# Editing a minibinder against a Microbulbifer hydrogenase maturation protease

The target was a hydrogenase maturation protease from Microbulbifer, possibly a single domain of it.

Target sequence: MTAWTIISLGNRFRGDDAAGPYVLDCLKCAAGKQLACIENGGDMPQLLEDWKHRRVILIDALMDDCRPAGTLLRFDGLRQAIPASLCQTSSHGLNLGEAIELGRILDALPRQLTVYAICGADFGTGTPLSPSVRATADTIAQEVLTRYVMEEGGPQCTNNP

Starting minibinder: SEKRIRRQILEVIVEIYQLLKRKNYPGIREILNDVAKVEKSGNTIEVYKDLKKFLKELRKELQ

Folding the sequences together gives this model.
């Protein structure tokens, strides 16, 4: 059984594009090294190498005029058609639909891909996370800890040697 | 190192893919299937050289 790899997409310094990196910070604080966490700023070759044949949770921020900021979309990236809004990225961002298409052609897909996409409002350089985006990111961090740390079931630490 | 060359091969493949998609090049799937076969075909240095040459030719054709 293989542990989950958590990958964030986005630029830590561009407002709501920092949502993924923020979730990883929360996970590292709460779970330490129990989760494999990788930040990716939009590097498709690196994404293909990091996710290949692994069980992956991917966390990304999305520009979507049709949904309020902080809206969370969850989906199975390998079994569901990728909505057109999720195939668009910020400038210099990674197009997830293209990464999946190319990964399929190269036999470089993950074994499992769960996507958490958070709709952002402000992607300006140097701006903080929007309050609604941060609240959703906190929810994602808690969900990942509950579902994937508890589900994977590491050795229990006891005070009774 | 073989790991660094394999990363460079993947970088070239991504560039080929993105160029073909951006230009709406016909037959992109067939071309990418051929690229994937070359990627698996042998010596990593030779694969890298072949794919770099192909990318250079595509850039000339599409520019």
């Amino acid at each position: 059984m293989t542990a989950w790899t958590i990958i964030s997409l986005g630029n830590r310094f561009r407002g709501d594009d920092a949502a993924g990196p923020y979730v990883l910070d929360c996970l590292k604080c709460a779970a330490g090294k129990q989760l494999a966490c990788i930040e990716n700023g939009g590097d498709m070759p690196q994404l293909l190498e990091d996710w290949k044949h692994r069980r992956v949770i991917l966390i990304d921020a999305l520009m979507d005029d049709c949904r309020p900021a902080g809206t969370l979309l969850r989906f199975d990236g390998l079994r569901q058609a990728i909505p057109a809004s999720l195939c668009q990225t910020s400038s210099h961002g990674l197009n997830l639909g293209e990464a999946i298409e190319l990964g399929r052609i190269l036999d470089a897909l993950p074994r499992q891909l769960t996507v958490y996409a958070i709709c952002g409002a402000d992607f300006g350089t140097g701006t903080p996370l929007s309050p609604s985006v941060r609240a959703t990111a906190d929810t994602i961090a808690q969900e990942v800890l509950t579902r994937y740390v508890m589900e994977e079931g590491g050795p229990q630490c006891t005070n009774n040697p | 190192s073989e790991k660094r060359i394999r990363r460079q091969i993947l970088e070239v493949i991504v560039e080929i893919y993105q160029l073909l998609k951006r230009k709406n090049y016909p037959g992109i799937r067939e071309i990418l299937n051929d690229v994937a076969k070359v990627e698996k075909s042998g010596n990593t240095i030779e694969v890298y050289k072949d794919l770099k040459k192909f990318l250079k030719e595509l850039r000339k054709e599409l520019q």

All structures and binding effects described here were predicted by computation, and none was measured.

## The first helix and the target's acidic residues

The first trial made the edit K21V in the binder's first helix, where Lys21 formed a salt bridge with the target's Glu101. The variant ranked lower than its parent sequence, the best design so far. Valine only grazed the target's Glu98, and losing the charge pair may have contributed.

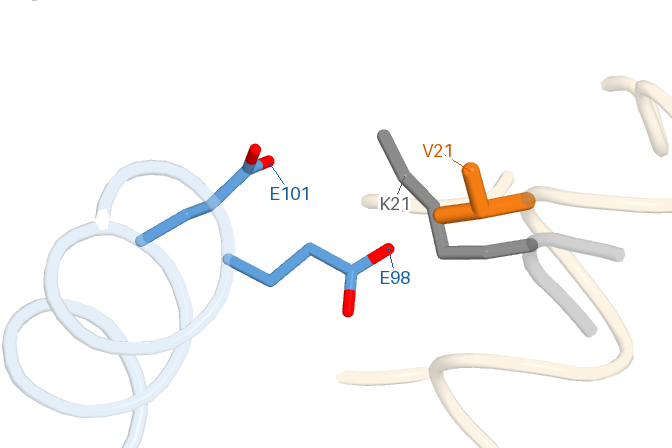
K21V beside the target's Glu98 and Glu101, with the old side chain gray, the new one orange and target residues blue. Only one of the repeated predictions is pictured each time, with dashes for its possible hydrogen bonds; a bond that most other predictions lack is treated as absent in the text.

The second trial combined E11F and K40W. The binder's Glu11 rested on the target's Pro45, while Lys40, in the second helix, brushed the target's Leu106 and Asp107. Predicted binding was greatly reduced. Phe11 still met Pro45, Trp40 found no lasting partner, and the binder's Arg7 stopped packing against the target's Pro45 and Gln46. Either bulky ring could have been responsible.

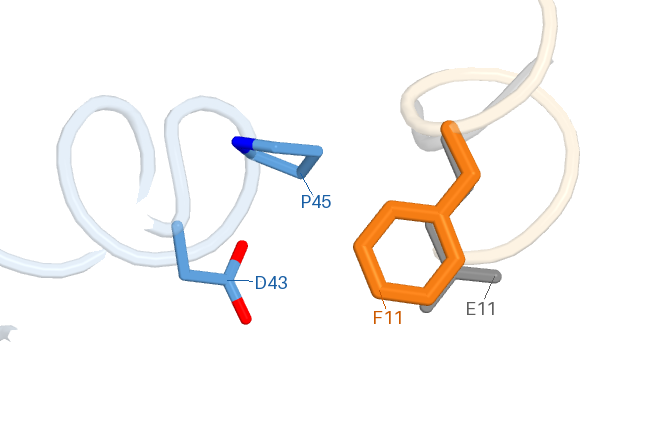
E11F with the target's Asp43 and Pro45.

Next came R7D with Y17Q. The binder's Arg7 made salt bridges to the target's Asp43 and Glu49 and touched Pro45 and Gln46. Its Tyr17 lay against the target's Glu98, Glu101 and Leu102, hydrogen bonding to Glu101. This pair underperformed badly in silico, and the binder could not be placed reliably. An aspartate facing acidic residues was a plausible liability, as was losing the aromatic ring.

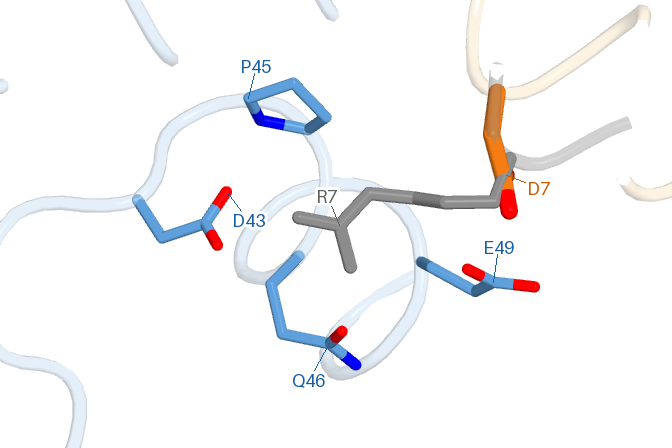
R7D with the target's Asp43, Pro45, Gln46 and Glu49.

V14Q altered a binder valine nestled against the target's Met44, Pro45 and Leu102. It ranked far lower. Glutamine kept only Met44, and the binder's Arg7 lost its hold on the target's Gln46 and Glu49. The longer, polar side chain probably fitted this greasy spot poorly.

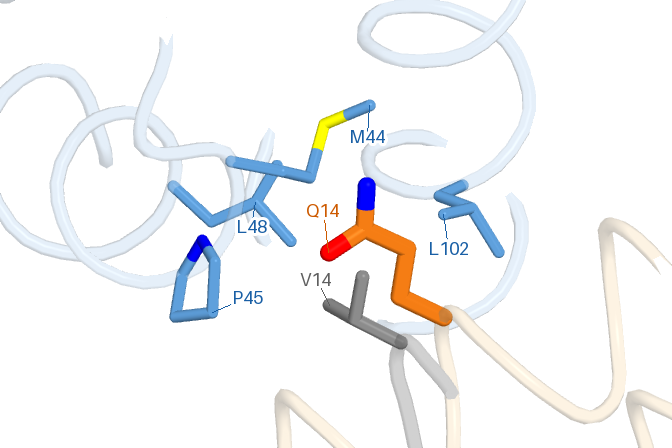
V14Q among the target's Met44, Pro45, Leu48 and Leu102.

The fifth trial paired R7G with Y17L, replacing the binder's arginine at the target's Asp43 and Glu49 and its tyrosine at Glu98, Glu101 and Leu102. The edits were expected to reduce affinity sharply. No dependable binding arrangement emerged, which suggested that at least one of those side chains was an anchor.

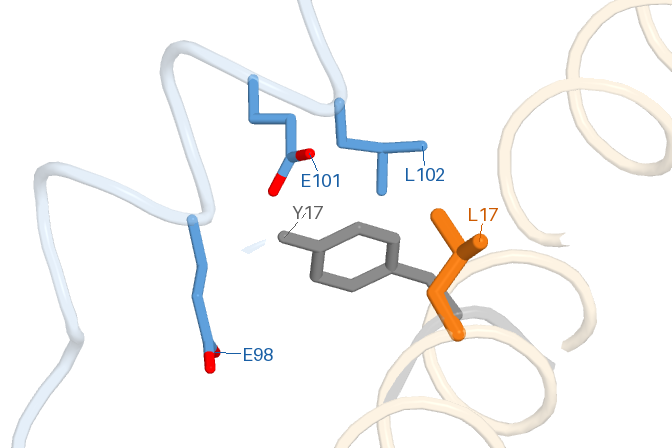
Y17L, laid onto the earlier design's pose, with the target's Glu98, Glu101 and Leu102.

## The target's loop around Gly93 and Leu94

Q18L changed a first-helix glutamine that only skimmed the target's Met44 and Glu98. The variant outperformed the parent sequence in silico. Leucine settled against the target's Gly93 and Leu94, and the binder's Arg22 gained a salt bridge to Glu98. A nonpolar side chain apparently suited this loop, and Q18L was carried forward.

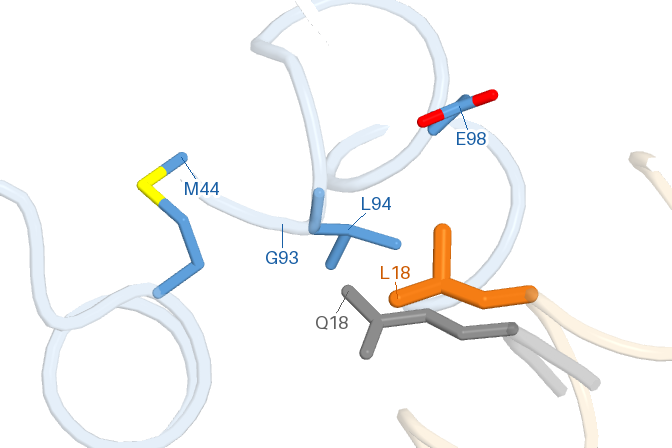
Q18L with the target's Met44, Gly93, Leu94 and Glu98.

The seventh trial introduced L18Y and L32F. The binder's Leu18 covered the target's Gly93 and Leu94, and its second-helix Leu32 touched the target's Ile105. The result ranked far lower. Phe32 still reached Ile105, but Tyr18 left the loop for Met44. Tyrosine may have been too large there, although the two edits were not tested separately.

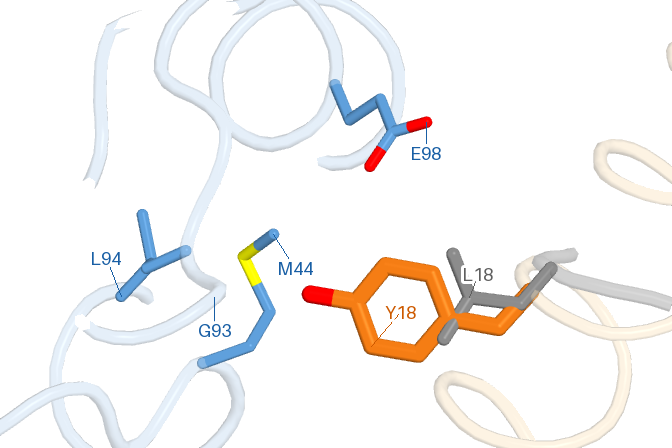
L18Y with the target's Met44, Gly93, Leu94 and Glu98.

V14S and I28A followed. In this parent sequence, the binder's Val14 touched the target's Pro45 and Leu94, while Ile28 in the second helix had no consistent target contact. Predicted binding was improved, and both edits were kept. Ser14 retained only Leu94, and Ala28 stayed clear of the target. The binder's Arg22 gained packing against the target's Thr89, while Arg7 lost its hydrogen bond to Gln46. Smaller side chains may have let the binder settle toward the loop, but neither edit could be credited alone.

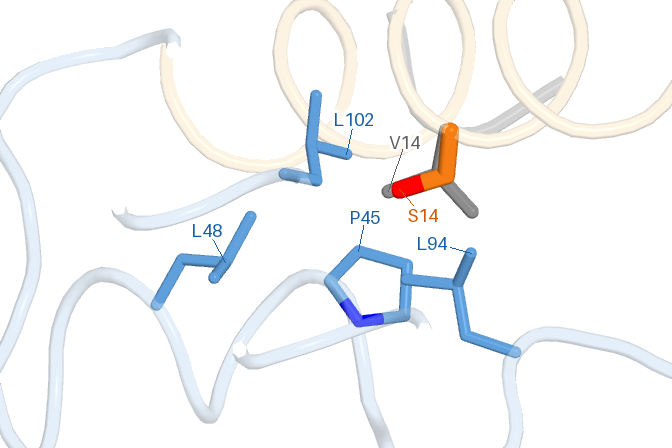
V14S with the target's Pro45, Leu48, Leu94 and Leu102.

## The second helix and the target's Ile105

N33K replaced a binder asparagine on the fringe of the target's Ile105. Predicted binding was essentially unchanged, so the parent sequence stayed. Lysine made equally slight contact, as one might expect at the rim of an interface.

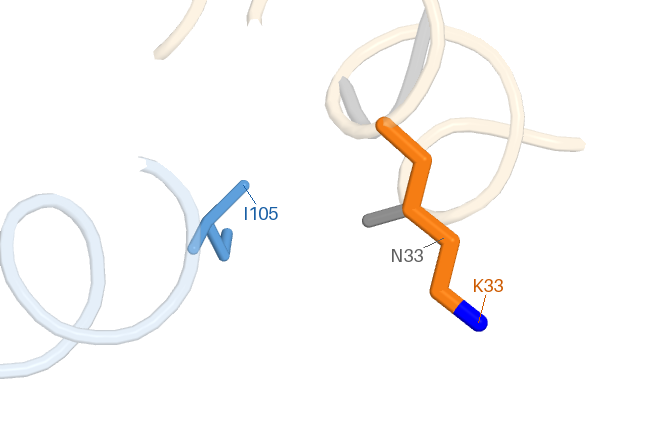
N33K near the target's Ile105.

The tenth trial made R29L and L32S, at two binder positions that both leaned on the target's Ile105. The variant underperformed by a wide margin in silico. Leu29 touched the target's Glu101 and Ile105, but Ser32 hardly reached Ile105. Along the first helix, Arg7 and Tyr17 gained contacts while Leu10, Ile13 and Ser14 lost packing against the target's Leu48, Leu102 and Leu94, respectively. The pair may have shifted the binder at the cost of hydrophobic fit.

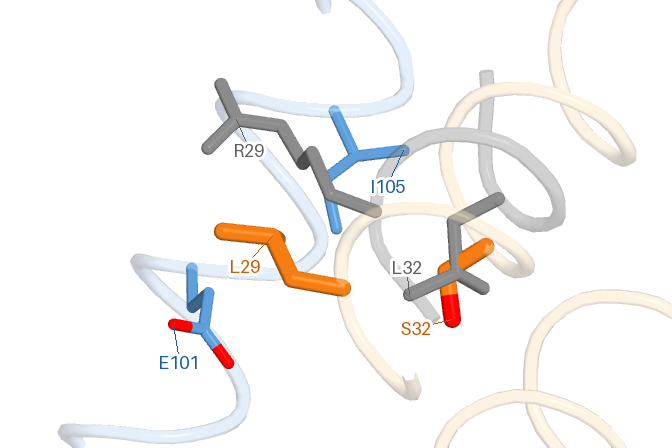
R29L and L32S with the target's Glu101 and Ile105.

## The first helix along the target's loop and leucines

L18Q restored glutamine where the binder's leucine lay on the target's Gly93 and Leu94. This was expected to reduce affinity. Glutamine touched both residues and even hydrogen bonded to the Gly93 backbone, but the binder's Arg22 lost contact with the target's Thr89. The new bond probably did not repay the cost of burying a polar amide.

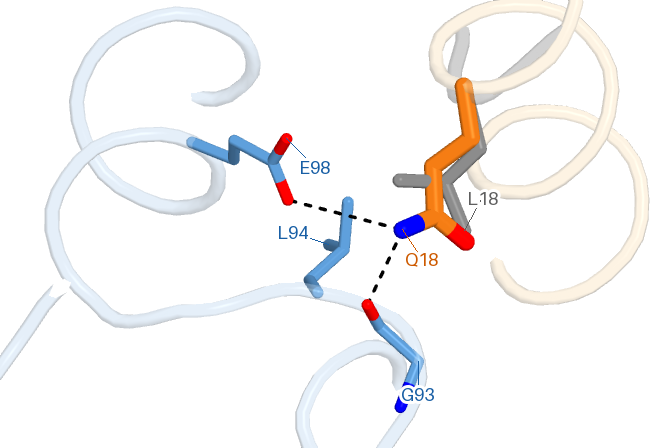
L18Q with the target's Gly93, Leu94 and Glu98.

I13M and K40R came together. The binder's Ile13 packed against the target's Leu102 and Leu106, and Lys40 hydrogen bonded to the Leu106 backbone. The combination ranked far lower. Met13 kept only Leu106, and Arg40 lost the backbone bond, merely brushing Ile105. Both edits looked conservative, yet each gave up a contact that could have mattered.

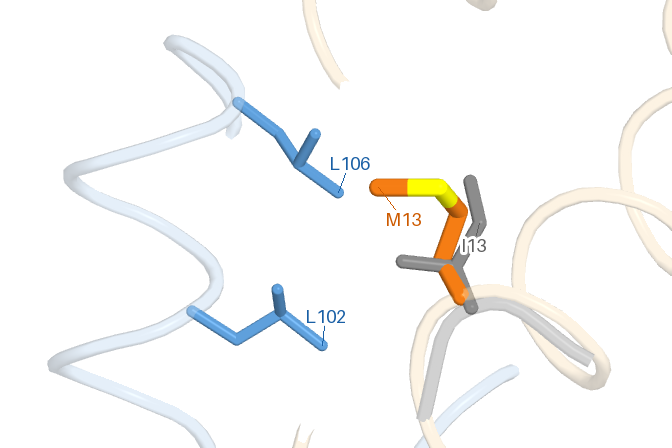
I13M with the target's Leu102 and Leu106.

## The binder's positions facing Glu98 and Glu101

K21E reversed the charge of the binder lysine paired with the target's Glu101. It ranked about level with the parent sequence and was not kept. Glu21 had no stable target contact, while the binder's Ala36 gained packing on the target's Leu106. The salt bridge thus seemed dispensable here. The earlier setback with valine might have reflected its poor fit to a helix, or the different parent sequence.

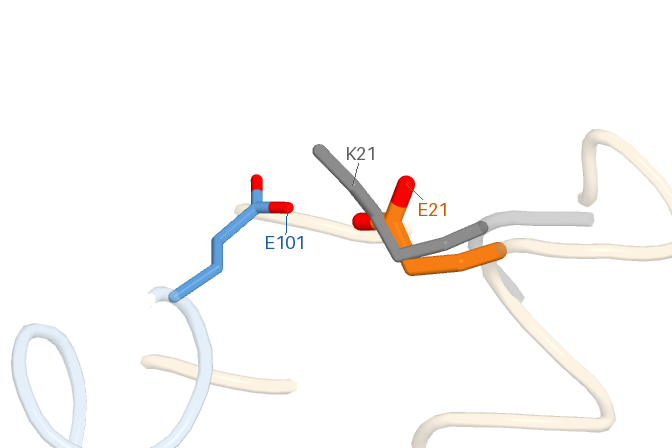
K21E beside the target's Glu101.

Y17F removed the hydroxyl from the binder's tyrosine, which lay against the target's Leu94, Glu98, Glu101 and Leu102 and hydrogen bonded to Glu101. Predicted binding was about the same, and tyrosine stayed. Phenylalanine preserved all the packing, and the binder's Lys21 gained packing against both glutamates. The ring appeared to matter more than the hydrogen bond.

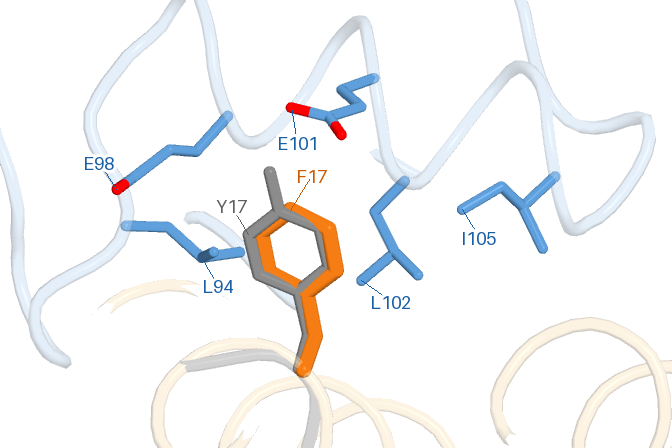
Y17F with the target's Leu94, Glu98, Glu101, Leu102 and Ile105.

R22Q edited a binder arginine that touched the target's Thr89, hydrogen bonded to the backbone of Ser90 and Gly93, and formed a salt bridge with Glu98. Predicted binding fell steeply, and the binder's placement became uncertain. Glutamine, shorter and neutral, presumably could not tie the loop and the acidic helix together as arginine had.

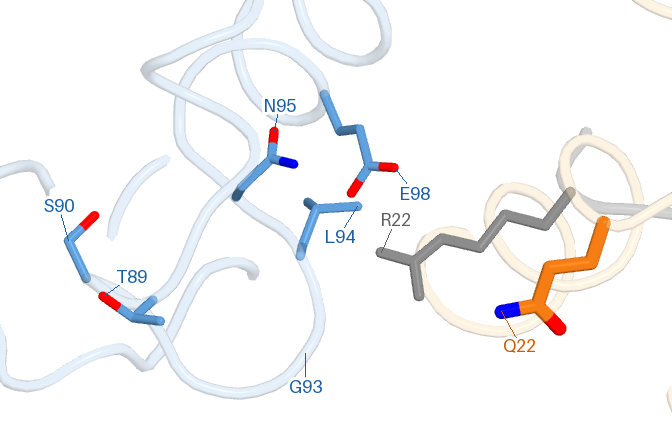
R22Q with the target's Thr89, Ser90, Gly93, Leu94, Asn95 and Glu98.

## The target's Asp43 patch and the surface around Leu94

The sixteenth trial joined R7K to L18Q. The binder's Arg7 paired with the target's Asp43 and packed on Pro45 and Gln46, while Leu18 covered Gly93 and Leu94. The variant ranked far lower. Lysine kept arginine's contacts, but Gln18 left the loop and only grazed the target's Met44. L18Q alone had cost less, so lysine probably added to the loss, though its own contacts did not show why.

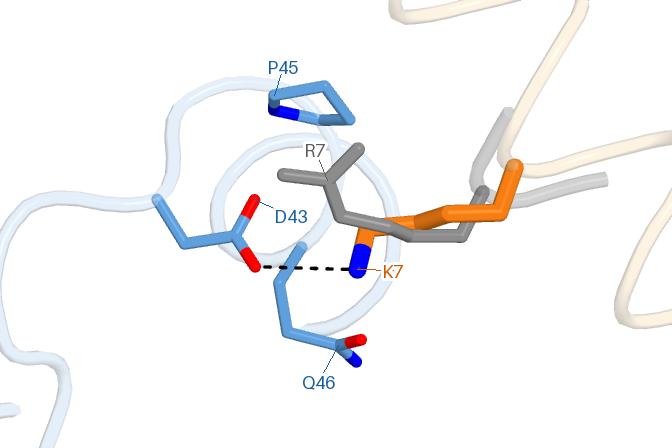
R7K with the target's Asp43, Pro45 and Gln46.

Y17W enlarged the binder ring lying across the target's Leu94, Glu98, Glu101 and Leu102. It underperformed heavily in silico. Tryptophan reached the target's Ile105 but lost Glu98, Leu102 and the hydrogen bond to Glu101, and the binder's Leu10 came off the target's Pro45. Since phenylalanine had been tolerated, excess bulk was the likelier cause.

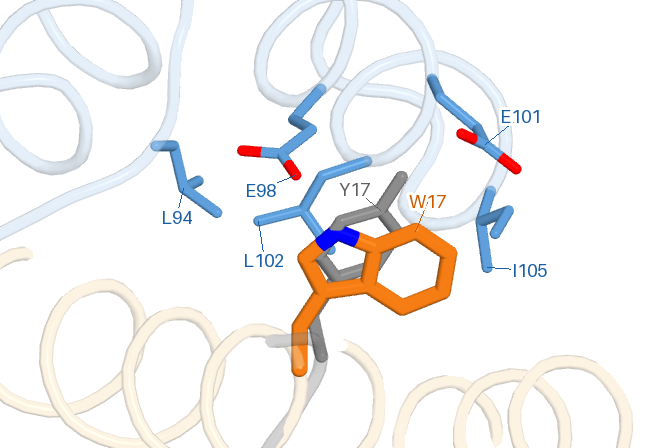
Y17W with the target's Leu94, Glu98, Glu101, Leu102 and Ile105.

## What this target wants from a binder

The best design carried V14S, Q18L and I28A. It ranked higher than the start, and its interface was predicted with confidence.

Final minibinder: SEKRIRRQILEVISEIYLLLKRKNYPGAREILNDVAKVEKSGNTIEVYKDLKKFLKELRKELQ

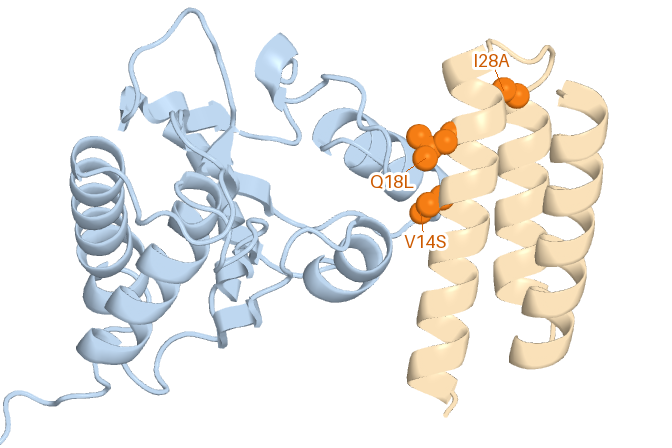
The whole final complex, with the target pale blue, the binder pale orange and side chains that differ from the start as orange spheres.

The predictions favored an interface carried mainly by the binder's first helix. Single edits supported tyrosine or phenylalanine at position 17 over the target's Leu94 and Leu102, leucine at 18 against Gly93 and Leu94, and arginine at 22 linking that loop to Glu98. Position 14 appeared to suit a small side chain, with serine favored only in combination with Ala28.

Paired edits gave weaker grounds for keeping the binder's Arg7 by the target's Asp43, Ile13 against Leu102 and Leu106, Arg29 and Leu32 on Ile105, and Lys40 at the Leu106 backbone. Binder position 33 tolerated lysine, and position 21 tolerated glutamate.

The predictions argued against glutamine at binder positions 14, 18 and 22, valine at 21 and tryptophan at 17. Overall, they favored snug nonpolar packing flanked by arginines facing the target's acids, with no added bulk to disturb that fit.